# An antibody Fv against glutamyl-tRNA synthetase

The starting design was an antibody Fv, a paired heavy and light variable domain, and it had no well-defined position on its target. That target was glutamyl-tRNA synthetase from Actinomycetes, represented by a sequence that may be a single domain of the enzyme. All structures and outcomes described here came from computation, and none was measured in the laboratory.

Target: MLDAALAALTSVTDWTAPLIEAALKDALIEGLALKPRKAFSPIRVAATGTTVSPPLFESLELLGRDRSMQRLRAARQLVGHA

Starting design: VH: QVQLQESGAEVMKPGASVKISCKATGYTFTNSDMEWMKQRPGGGLEYIGEINVRKGETYYNEKFKGKATFTADTSSNTAYMQLSSLTSEDSAVYYCARDYRLDTYWGQGTTLTVSS VL: DIELTQSPATLSVTPGDSVSLSCRASQSVEWALHWYQQKSHEPPRLLIKYATNRESGIPSRFSGSGSGTDFTLSINSVETEDFGMYFCGQDFGIFQTFGGGTKLEIK

A model of the two together, with the target as the first chain:
């Protein structure tokens, strides 16, 4: 799941909340048929350190692409998921 | 056709345990998590939790930790929920549901009655 | 937990009437709010997903609106097969929760 999120976010051209949201919805909701809570909770914890949302996509925008991607990669390593 | 076939109605005494089965057909069983729901008389639906049937990983709503235990048998495409230490509060209809494109695929429900 | 409060508890109507059902969340669920119909002795059936998107096969007389904390299911010109229970459900939070339901019954 985090791998699919990382792949989708790599393709985002402008690092804005609407484009981040669209990329993640397309990859995780439509592509993997996940419920919103399953798609976004791991990303929320990785990016913000908490399970309390929102605004997830705005948080990713404010962090910037490099820091957001770094946090998601670090979370993937810690949980050991593919 | 996706079908989730649950085991039949159960009448149990307080303190007992029960195991409800959910047999899946019409899709690759290991491709979707299996969810469990409780519906008491009067209509309220509660999410109990779910199992990743491929990995066997389980996630429980805090309210049901210690009450419900999920397992799955990939050789028979069957998910199970065991309810322990039954009380009258456990009397309800229990549904399994496939976690795929939201909750569009549900079992027919298993009615559990716990009476002294 | 995110509480969903549905109102009214019961709507008594005649076929042909148009109705609106309300679901209010205790905190924002953004667009992750879904509507289900349940008839006697059947499991719930998904009607509207993501607040506004009608599920395949659902008649156009059903529509959903709202976002955040306030959501509405509308049924234009109720038909006899529409009587039953209606639930909202959210899957934004850590665990799914459902509203208590609205019973749509014949007058």
């Amino acid at each position: 799941m985090l791998d699919a999120a990382l792949a989708a976010l790599t393709s985002v051209t402008d690092w804005t909340a609407p484009l981040i949201e669209a990329a993640l919805k397309d990859a995780l909701i439509e592509g993997l048929a996940l419920k919103p809570r399953k798609a976004f909770s791991p990303i929320r914890v990785a990016a913000t350190g908490t399970t309390v949302s929102p605004p997830l996509f705005e948080s990713l925008e404010l962090l910037g692409r490099d820091r957001s991607m770094q946090r998601l990669r670090a979370a993937r390593q810690l949980v050991g998921h593919a | 056709q996706v079908q989730l076939q649950e085991s039949g109605a159960e009448v149990m005494k307080p303190g007992a345990s029960v195991k409800i089965s959910c047999k899946a057909t019409g899709y690759t069983f290991t491709n979707s998590d299996m969810e469990w729901m409780k519906q008491r008389p009067g209509g309220g639906l509660e999410y109990i939790g779910e199992i990743n049937v491929r990995k066997g990983e389980t996630y429980y709503n805090e309210k049901f930790k210690g009450k419900a235990t999920f397992t799955a048998d990939t050789s028979s495409n069957t998910a199970y929920m065991q309810l322990s230490s039954l009380t009258s509060e456990d009397s309800a209809v229990y549904y399994c549901a496939r976690d795929y494109r939201l909750d569009t695929y549900w079992g027919q429900g298993t009615t559990l009655t716990v009476s002294s | 937990d995110i509480e969903l409060t549905q109102s009214p508890a019961t709507l008594s109507v005649t076929p042909g009437d148009s109705v609106s059902l309300s679901c209010r969340a205790s905190q924002s669920v953004e667009w992750a709010l879904h509507w289900y119909q349940q008839k006697s002795h059947e499991p719930p059936r998904l009607l509207i997903k993501y607040a506004t998107n009608r599920e395949s096969g659902i008649p156009s007389r059903f529509s959903g609106s709202g976002s955040g904390t306030d959501f509405t299911l509308s049924i234009n010109s109720v038909e006899t097969e529409d009587f039953g229970m209606y639930f909202c459900g959210q899957d934004f939070g850590i665990f799914q929760t459902f509203g208590g339901g609205t019973k749509l019954e014949i007058k």

Residues are numbered sequentially along each chain. Antibody residues are marked heavy or light, and each variant was built on the best design so far and compared with it.

## Light D91N + G93Q

Light D91N + G93Q weakened the modelled interaction. The changes removed a negative charge from CDR-L3 and replaced a flexible glycine with a polar side chain. With no reliable placement before or after, contacts could not explain the loss.

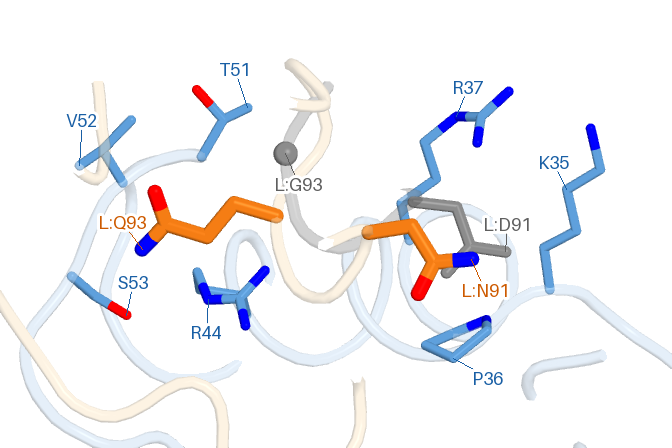
Light D91N + G93Q near target K35, P36, R37 and R44, with old side chains gray, new ones orange and target residues blue. In every panel, a dashed line is a polar contact in that particular model; the text follows the consensus of the predictions, so the two can differ.

## Heavy E35I + D99S + light I94L

With heavy E35I + D99S + light I94L, the modelled interaction was again weaker. CDR-H1 and CDR-H3 each lost an acid, while CDR-L3 exchanged one aliphatic side chain for another. The Fv remained unsettled, and no single change could be blamed.

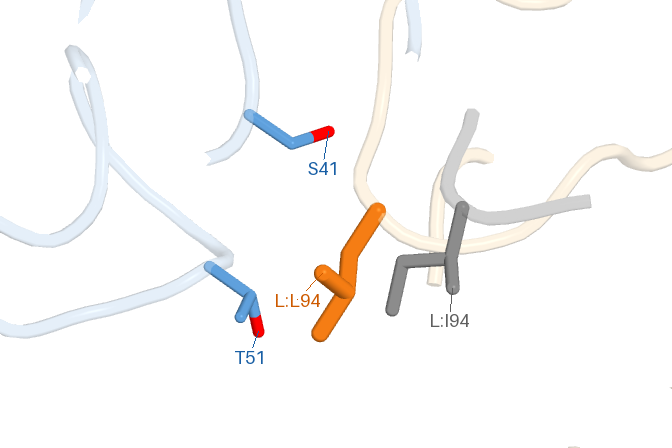
Light I94L beside target S41 and T51.

## Heavy Y100S + light D91H

Heavy Y100S + light D91H also gave a weaker modelled interaction. An aromatic ring left CDR-H3 and an imidazole replaced the CDR-L3 carboxylate, but there was still no dependable interface to interpret.

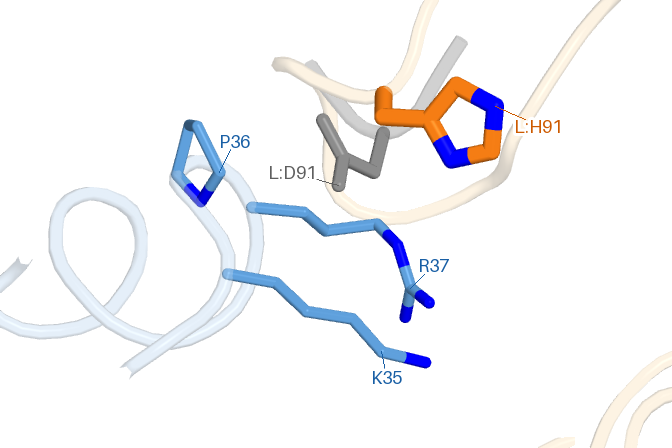
Light D91H with target K35, P36 and R37.

## Heavy E35P + light I94M

Heavy E35P + light I94M left the modelled interaction about the same. Neither proline in CDR-H1 nor methionine in CDR-L3 was accompanied by a defined placement.

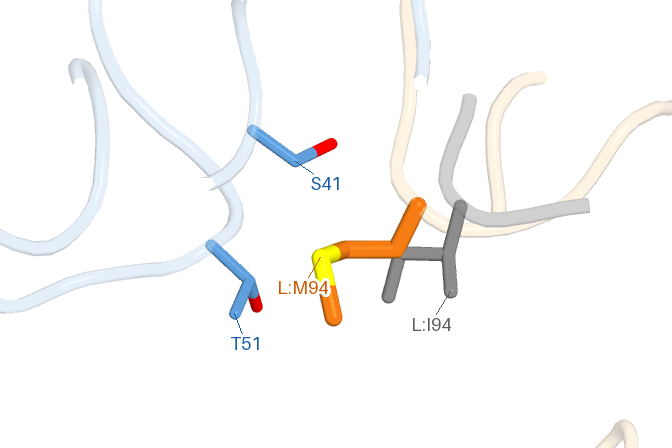
Light I94M alongside target S41 and T51.

## Light E30V + F92L

Light E30V + F92L made little difference to the strength of the modelled interaction. A defined arrangement did appear, however. Light V30, in CDR-L1, lay against target E21 and F57, while light L92 touched target F40 and hydrogen-bonded through its backbone to target R44. The starting design nevertheless remained the best design so far.

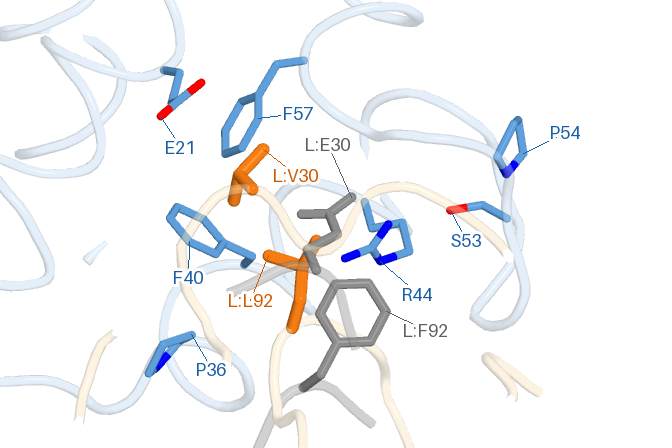
Light E30V + F92L among target residues including E21, F40, R44 and F57.

## Heavy E50W + light I94Y

The modelled interaction weakened with heavy E50W + light I94Y. Large aromatic side chains replaced an acid in CDR-H2 and an isoleucine in CDR-L3. The Fv found no convincing position, leaving the cause unclear.

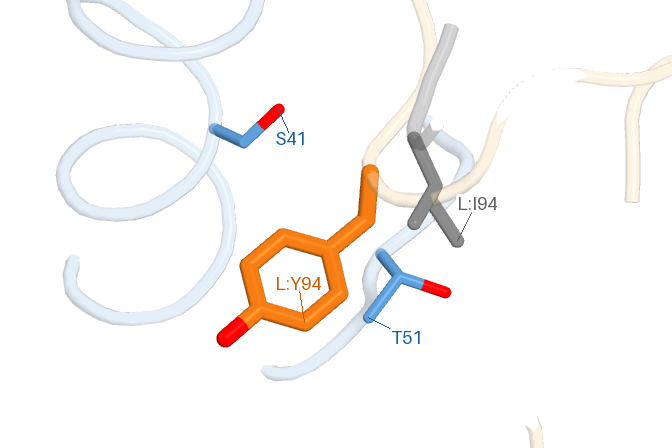
Light I94Y near target S41 and T51.

## Light F92M + G93M

Light F92M + G93M strengthened the modelled interaction, and both changes were carried forward. The previously unplaced CDR-L3 now settled against the target. Light M92 packed against target F40 and made a backbone hydrogen bond to target R44, and light M93 lay along that arginine.

Methionine is flexible enough to fit both an aromatic ring and the hydrocarbon stretch of an arginine. Since leucine had made the same contacts at light 92 without a gain, the new side chain at light 93 may have mattered, although no variant isolated it.

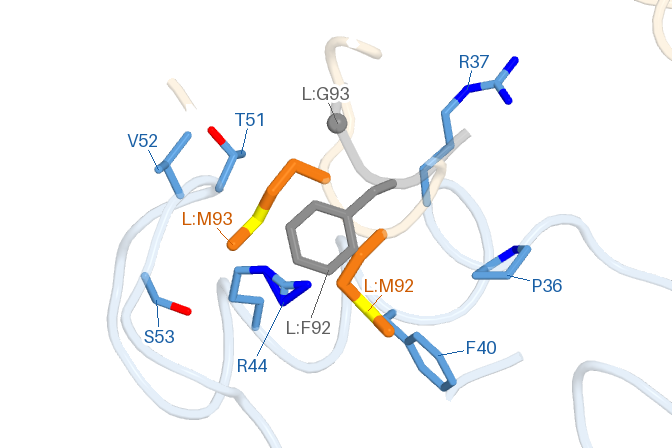
Light F92M + G93M with target residues including F40, R44 and V52.

## Light S28G + Y50E

After light S28G + Y50E, the modelled interaction was essentially unchanged. Light S28 had only grazed target P55, so glycine gave up little. In CDR-L2, glutamate lost the tyrosine's packing against target P36 and brought a negative charge near target E30. Light D91 also lost its salt bridge to target R37, while light M92 gained contact with target F57. The contacts did not explain why these apparent drawbacks cost so little.

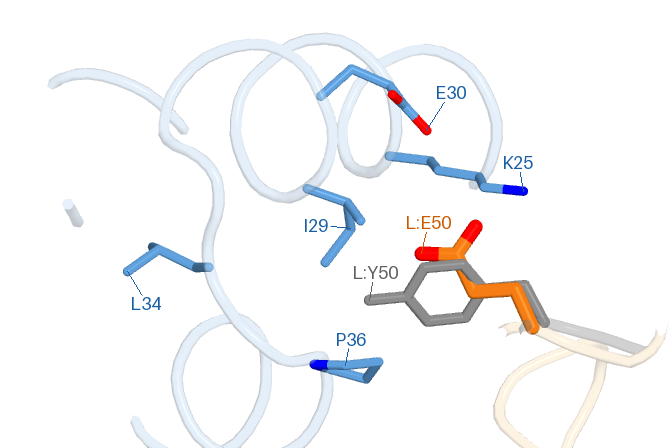
Light Y50E near target K25, I29, E30 and P36.

## Heavy L102F + light I94T

Heavy L102F + light I94T neither strengthened nor weakened the modelled interaction appreciably. Heavy 102, in CDR-H3, stayed at the fringe with either side chain. Light T94 traded the isoleucine's contact with target S41 for packing on target V52 and a backbone hydrogen bond to target R37. Light M92 and M93 gained some packing, but light D91 lost its salt bridge to target R37, so gains and losses may have cancelled.

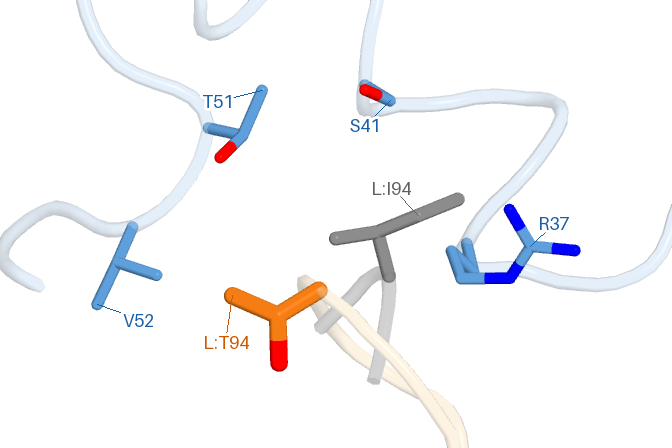
Light I94T with target R37, S41, T51 and V52.

## Light E30S + I94K

The modelled interaction held roughly steady with light E30S + I94K. Light E30 had sat close to the like charges of target E21 and E58. Serine relieved that mismatch but gave up most of the contact with target F57. Light K94 only brushed target R37, S41 and T51, an apparently poor return for the isoleucine's packing against target S41.

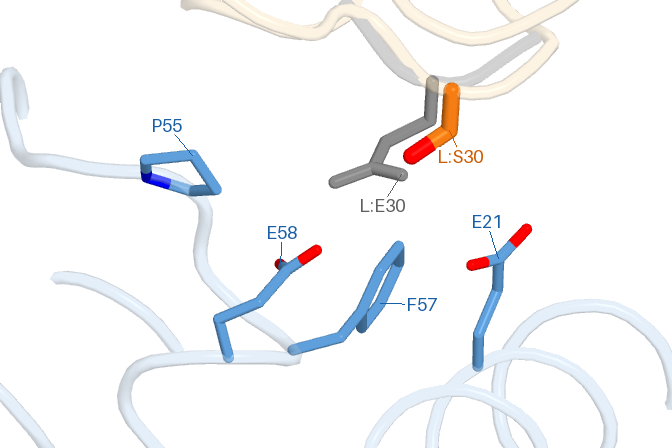
Light E30S beside target E21, P55, F57 and E58.

## Heavy E50G + light M92Y

Heavy E50G + light M92Y produced a modelled interaction of similar strength. Glycine removed the salt bridges from heavy E50 to target R37 and K38, but heavy E35 and Y59 took up contacts with that lysine, perhaps compensating. Light Y92 kept the methionine's contacts with target F40 and R44 and added a hydrogen bond to the backbone of target L56. Neither change was kept.

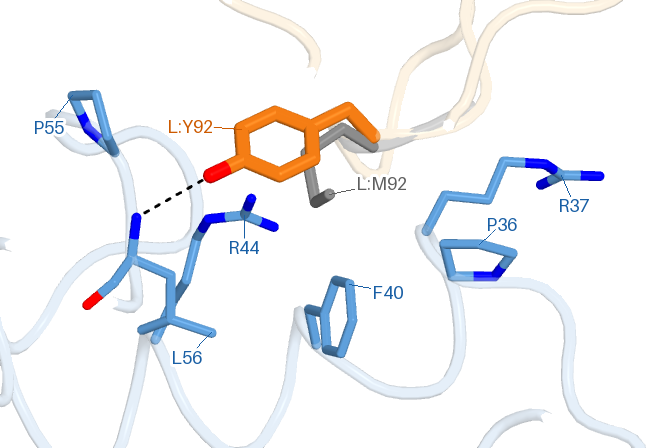
Light M92Y near target residues including F40, R44 and L56.

## Light D91W + M92E

Light D91W + M92E made the modelled interaction much weaker, and the Fv lost its defined position. Light D91 had nestled against target K35, P36 and R37, holding the arginine by both a salt bridge and a backbone-to-backbone hydrogen bond. Tryptophan removed the charge and added considerable bulk, while glutamate put a charge where light M92 had met target F40. Either could have been disruptive.

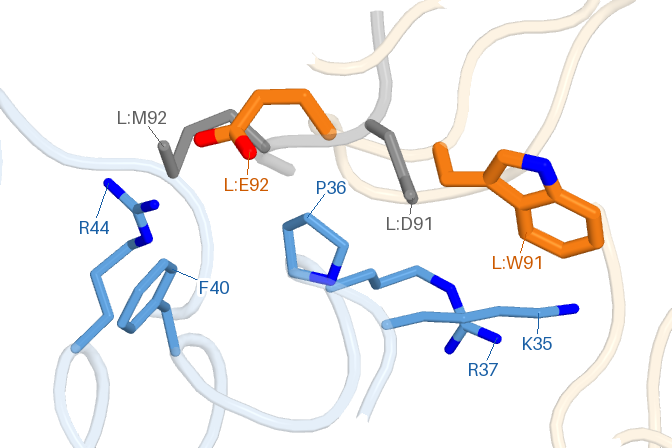
Light D91W + M92E with target K35, P36, R37, F40 and R44.

## Heavy D99H + light D91Y

The modelled interaction fell sharply with heavy D99H + light D91Y, and the placement again became uncertain. Heavy D99 had formed salt bridges with target K35, R37 and K38, and light D91 had paired with the same arginine. Replacing both acids with rings probably left this basic patch poorly matched in charge and shape.

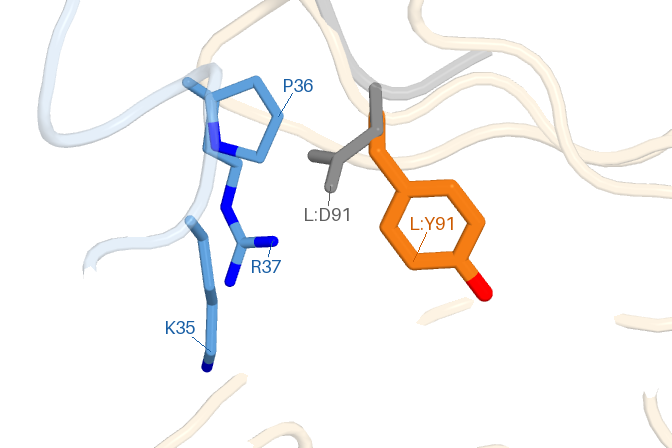
Light D91Y against target K35, P36 and R37.

## Light Y50F + I94F

With light Y50F + I94F, the modelled interaction became much stronger, and this variant became the best design so far. Light F50, lacking the tyrosine hydroxyl, kept its contact with target P36 and reached the nonpolar target I29. Light F94 retained target S41, added packing against target K38 and made a backbone hydrogen bond to target R37. Heavy L102 also settled onto the loop formed by target A33, L34 and K35.

Broader packing plausibly explained the gain, though the two changes could not be separated. Tyrosine at light 94 had appeared in a weaker variant, but in an unsettled design and with heavy E50W, so it was no clean test of the ring.

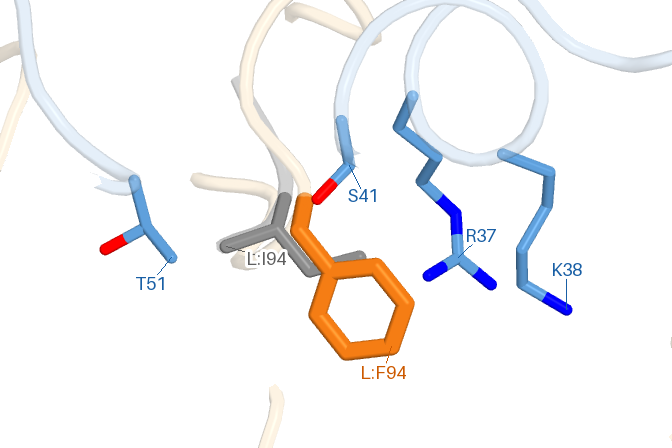
Light I94F beside target R37, K38, S41 and T51.

## Heavy E35D + light D91E

Heavy E35D + light D91E had no clear effect on the modelled interaction. One acid became shorter and the other longer, yet both kept their salt bridges to target R37. Light E91 also preserved the backbone-to-backbone hydrogen bond. Charge seemed to matter more here than exact length, and the earlier residues stayed.

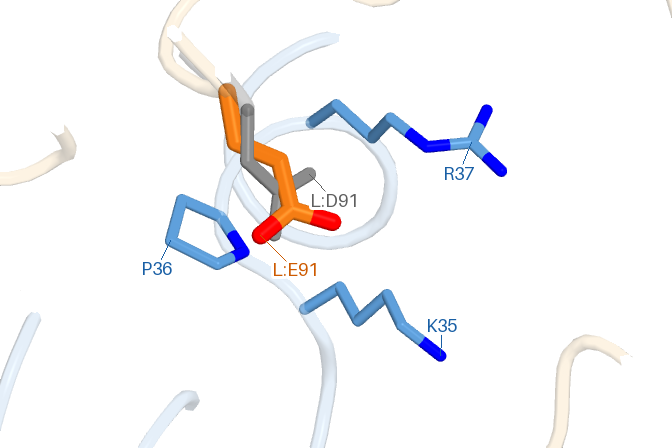
Light D91E next to target K35, P36 and R37.

## Heavy E50G + D103Y + light D91N

Heavy E50G + D103Y + light D91N greatly weakened the modelled interaction and left no stable placement. Heavy E50 and light D91 had both paired with target R37, while heavy D103 had made a backbone hydrogen bond to target K35. Since heavy E50G had been tolerated earlier, the cause may have been the other changes or the combined loss of negative charge.

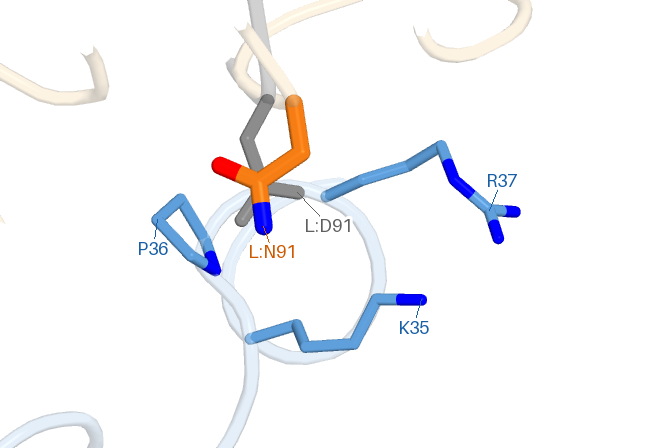
Light D91N near target K35, P36 and R37.

## Heavy D99S + R101K + light E30S

A stronger modelled interaction followed heavy D99S + R101K + light E30S, and all three changes were kept. Heavy S99 replaced the aspartate's salt bridges with hydrogen bonds to target K35 and K38, and heavy E35 gained a salt bridge to the latter. Heavy K101 stayed against target A33 and added a backbone hydrogen bond to target K35. Light S30 removed the like charge near target E21 and E58.

Both serines had appeared earlier in variants that brought no gain, so their value may have depended on context. An acid at heavy 99 was evidently dispensable in this design, with the neighbouring acids intact.

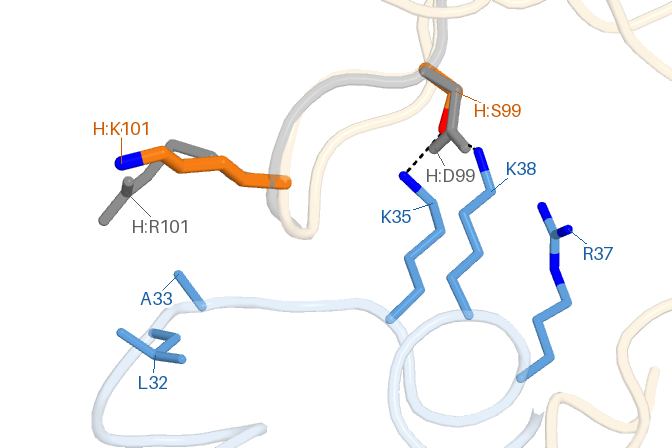
Heavy D99S + R101K with target L32, A33, K35, R37 and K38.

## Heavy S32A + light F95P

Heavy S32A + light F95P made the modelled interaction stronger and were retained. Neither position, in CDR-H1 and CDR-L3 respectively, touched the target consistently before or after. Elsewhere, light S28 gained packing on target P55 and light F94 on target R37, while some polar contacts of the heavy chain disappeared. Proline may have restrained CDR-L3 favorably, but the contacts alone did not account for the result.

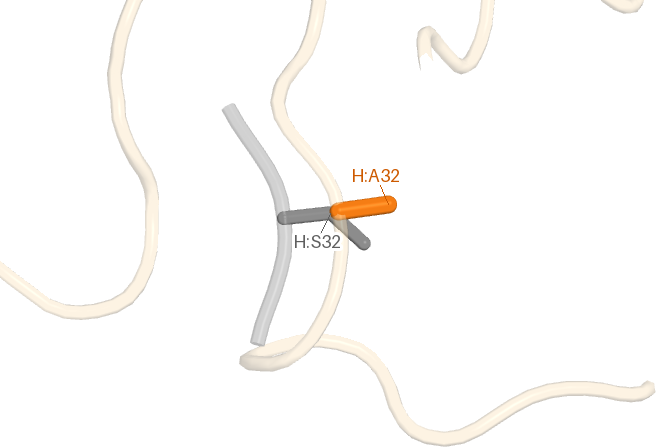
Heavy S32A, with no target residue close enough to be drawn.

## The final design and what the target favors

This last variant was the best overall, with a well-defined predicted interface and a much stronger modelled interaction than the start. It carried heavy S32A + D99S + R101K and light E30S + Y50F + F92M + G93M + I94F + F95P.

Final design: VH: QVQLQESGAEVMKPGASVKISCKATGYTFTNADMEWMKQRPGGGLEYIGEINVRKGETYYNEKFKGKATFTADTSSNTAYMQLSSLTSEDSAVYYCARSYKLDTYWGQGTTLTVSS VL: DIELTQSPATLSVTPGDSVSLSCRASQSVSWALHWYQQKSHEPPRLLIKFATNRESGIPSRFSGSGSGTDFTLSINSVETEDFGMYFCGQDMMFPQTFGGGTKLEIK

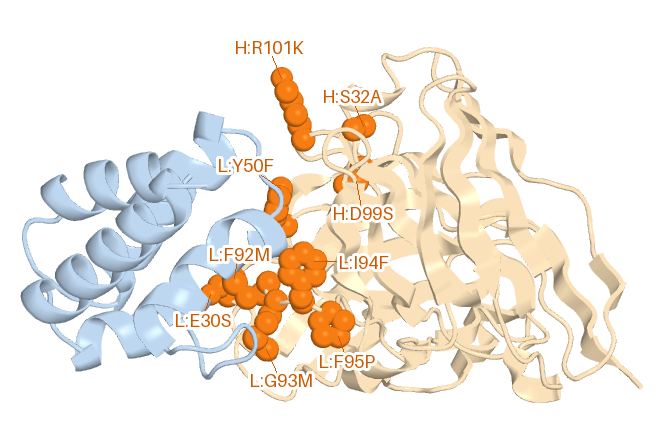
The final complex, with the target pale blue, the antibody pale orange and side chains that differ from the start shown as orange spheres.

The predictions favor acids facing the basic patch on the target helix. Light D91 and heavy E35 and E50 paired with target R37, and heavy D33 and E50 with target K38. Light Q96 and a small polar residue at heavy 99 added hydrogen bonds, while the backbone at heavy 101 and 103 held target K35.

Around this charged centre, the predictions favor nonpolar packing: light W31 over target K25, I29, P36 and F40, phenylalanine at light 50 against target I29 and P36, and heavy L102 on target A33 and L34. In CDR-L3 they favor methionines at light 92 and 93 toward target F40, R44 and V52, and phenylalanine at light 94 along target R37, K38 and S41. A neutral residue at light 30 avoids facing target E21 and E58 with like charge.

The main thing to avoid is stripping acids from around the basic patch or crowding it with rings. Every large predicted loss included replacement of light D91 by an uncharged residue, though always alongside other changes, whereas glutamate was tolerated. The predictions therefore favor keeping a carboxylate at light 91 and building close packing around it.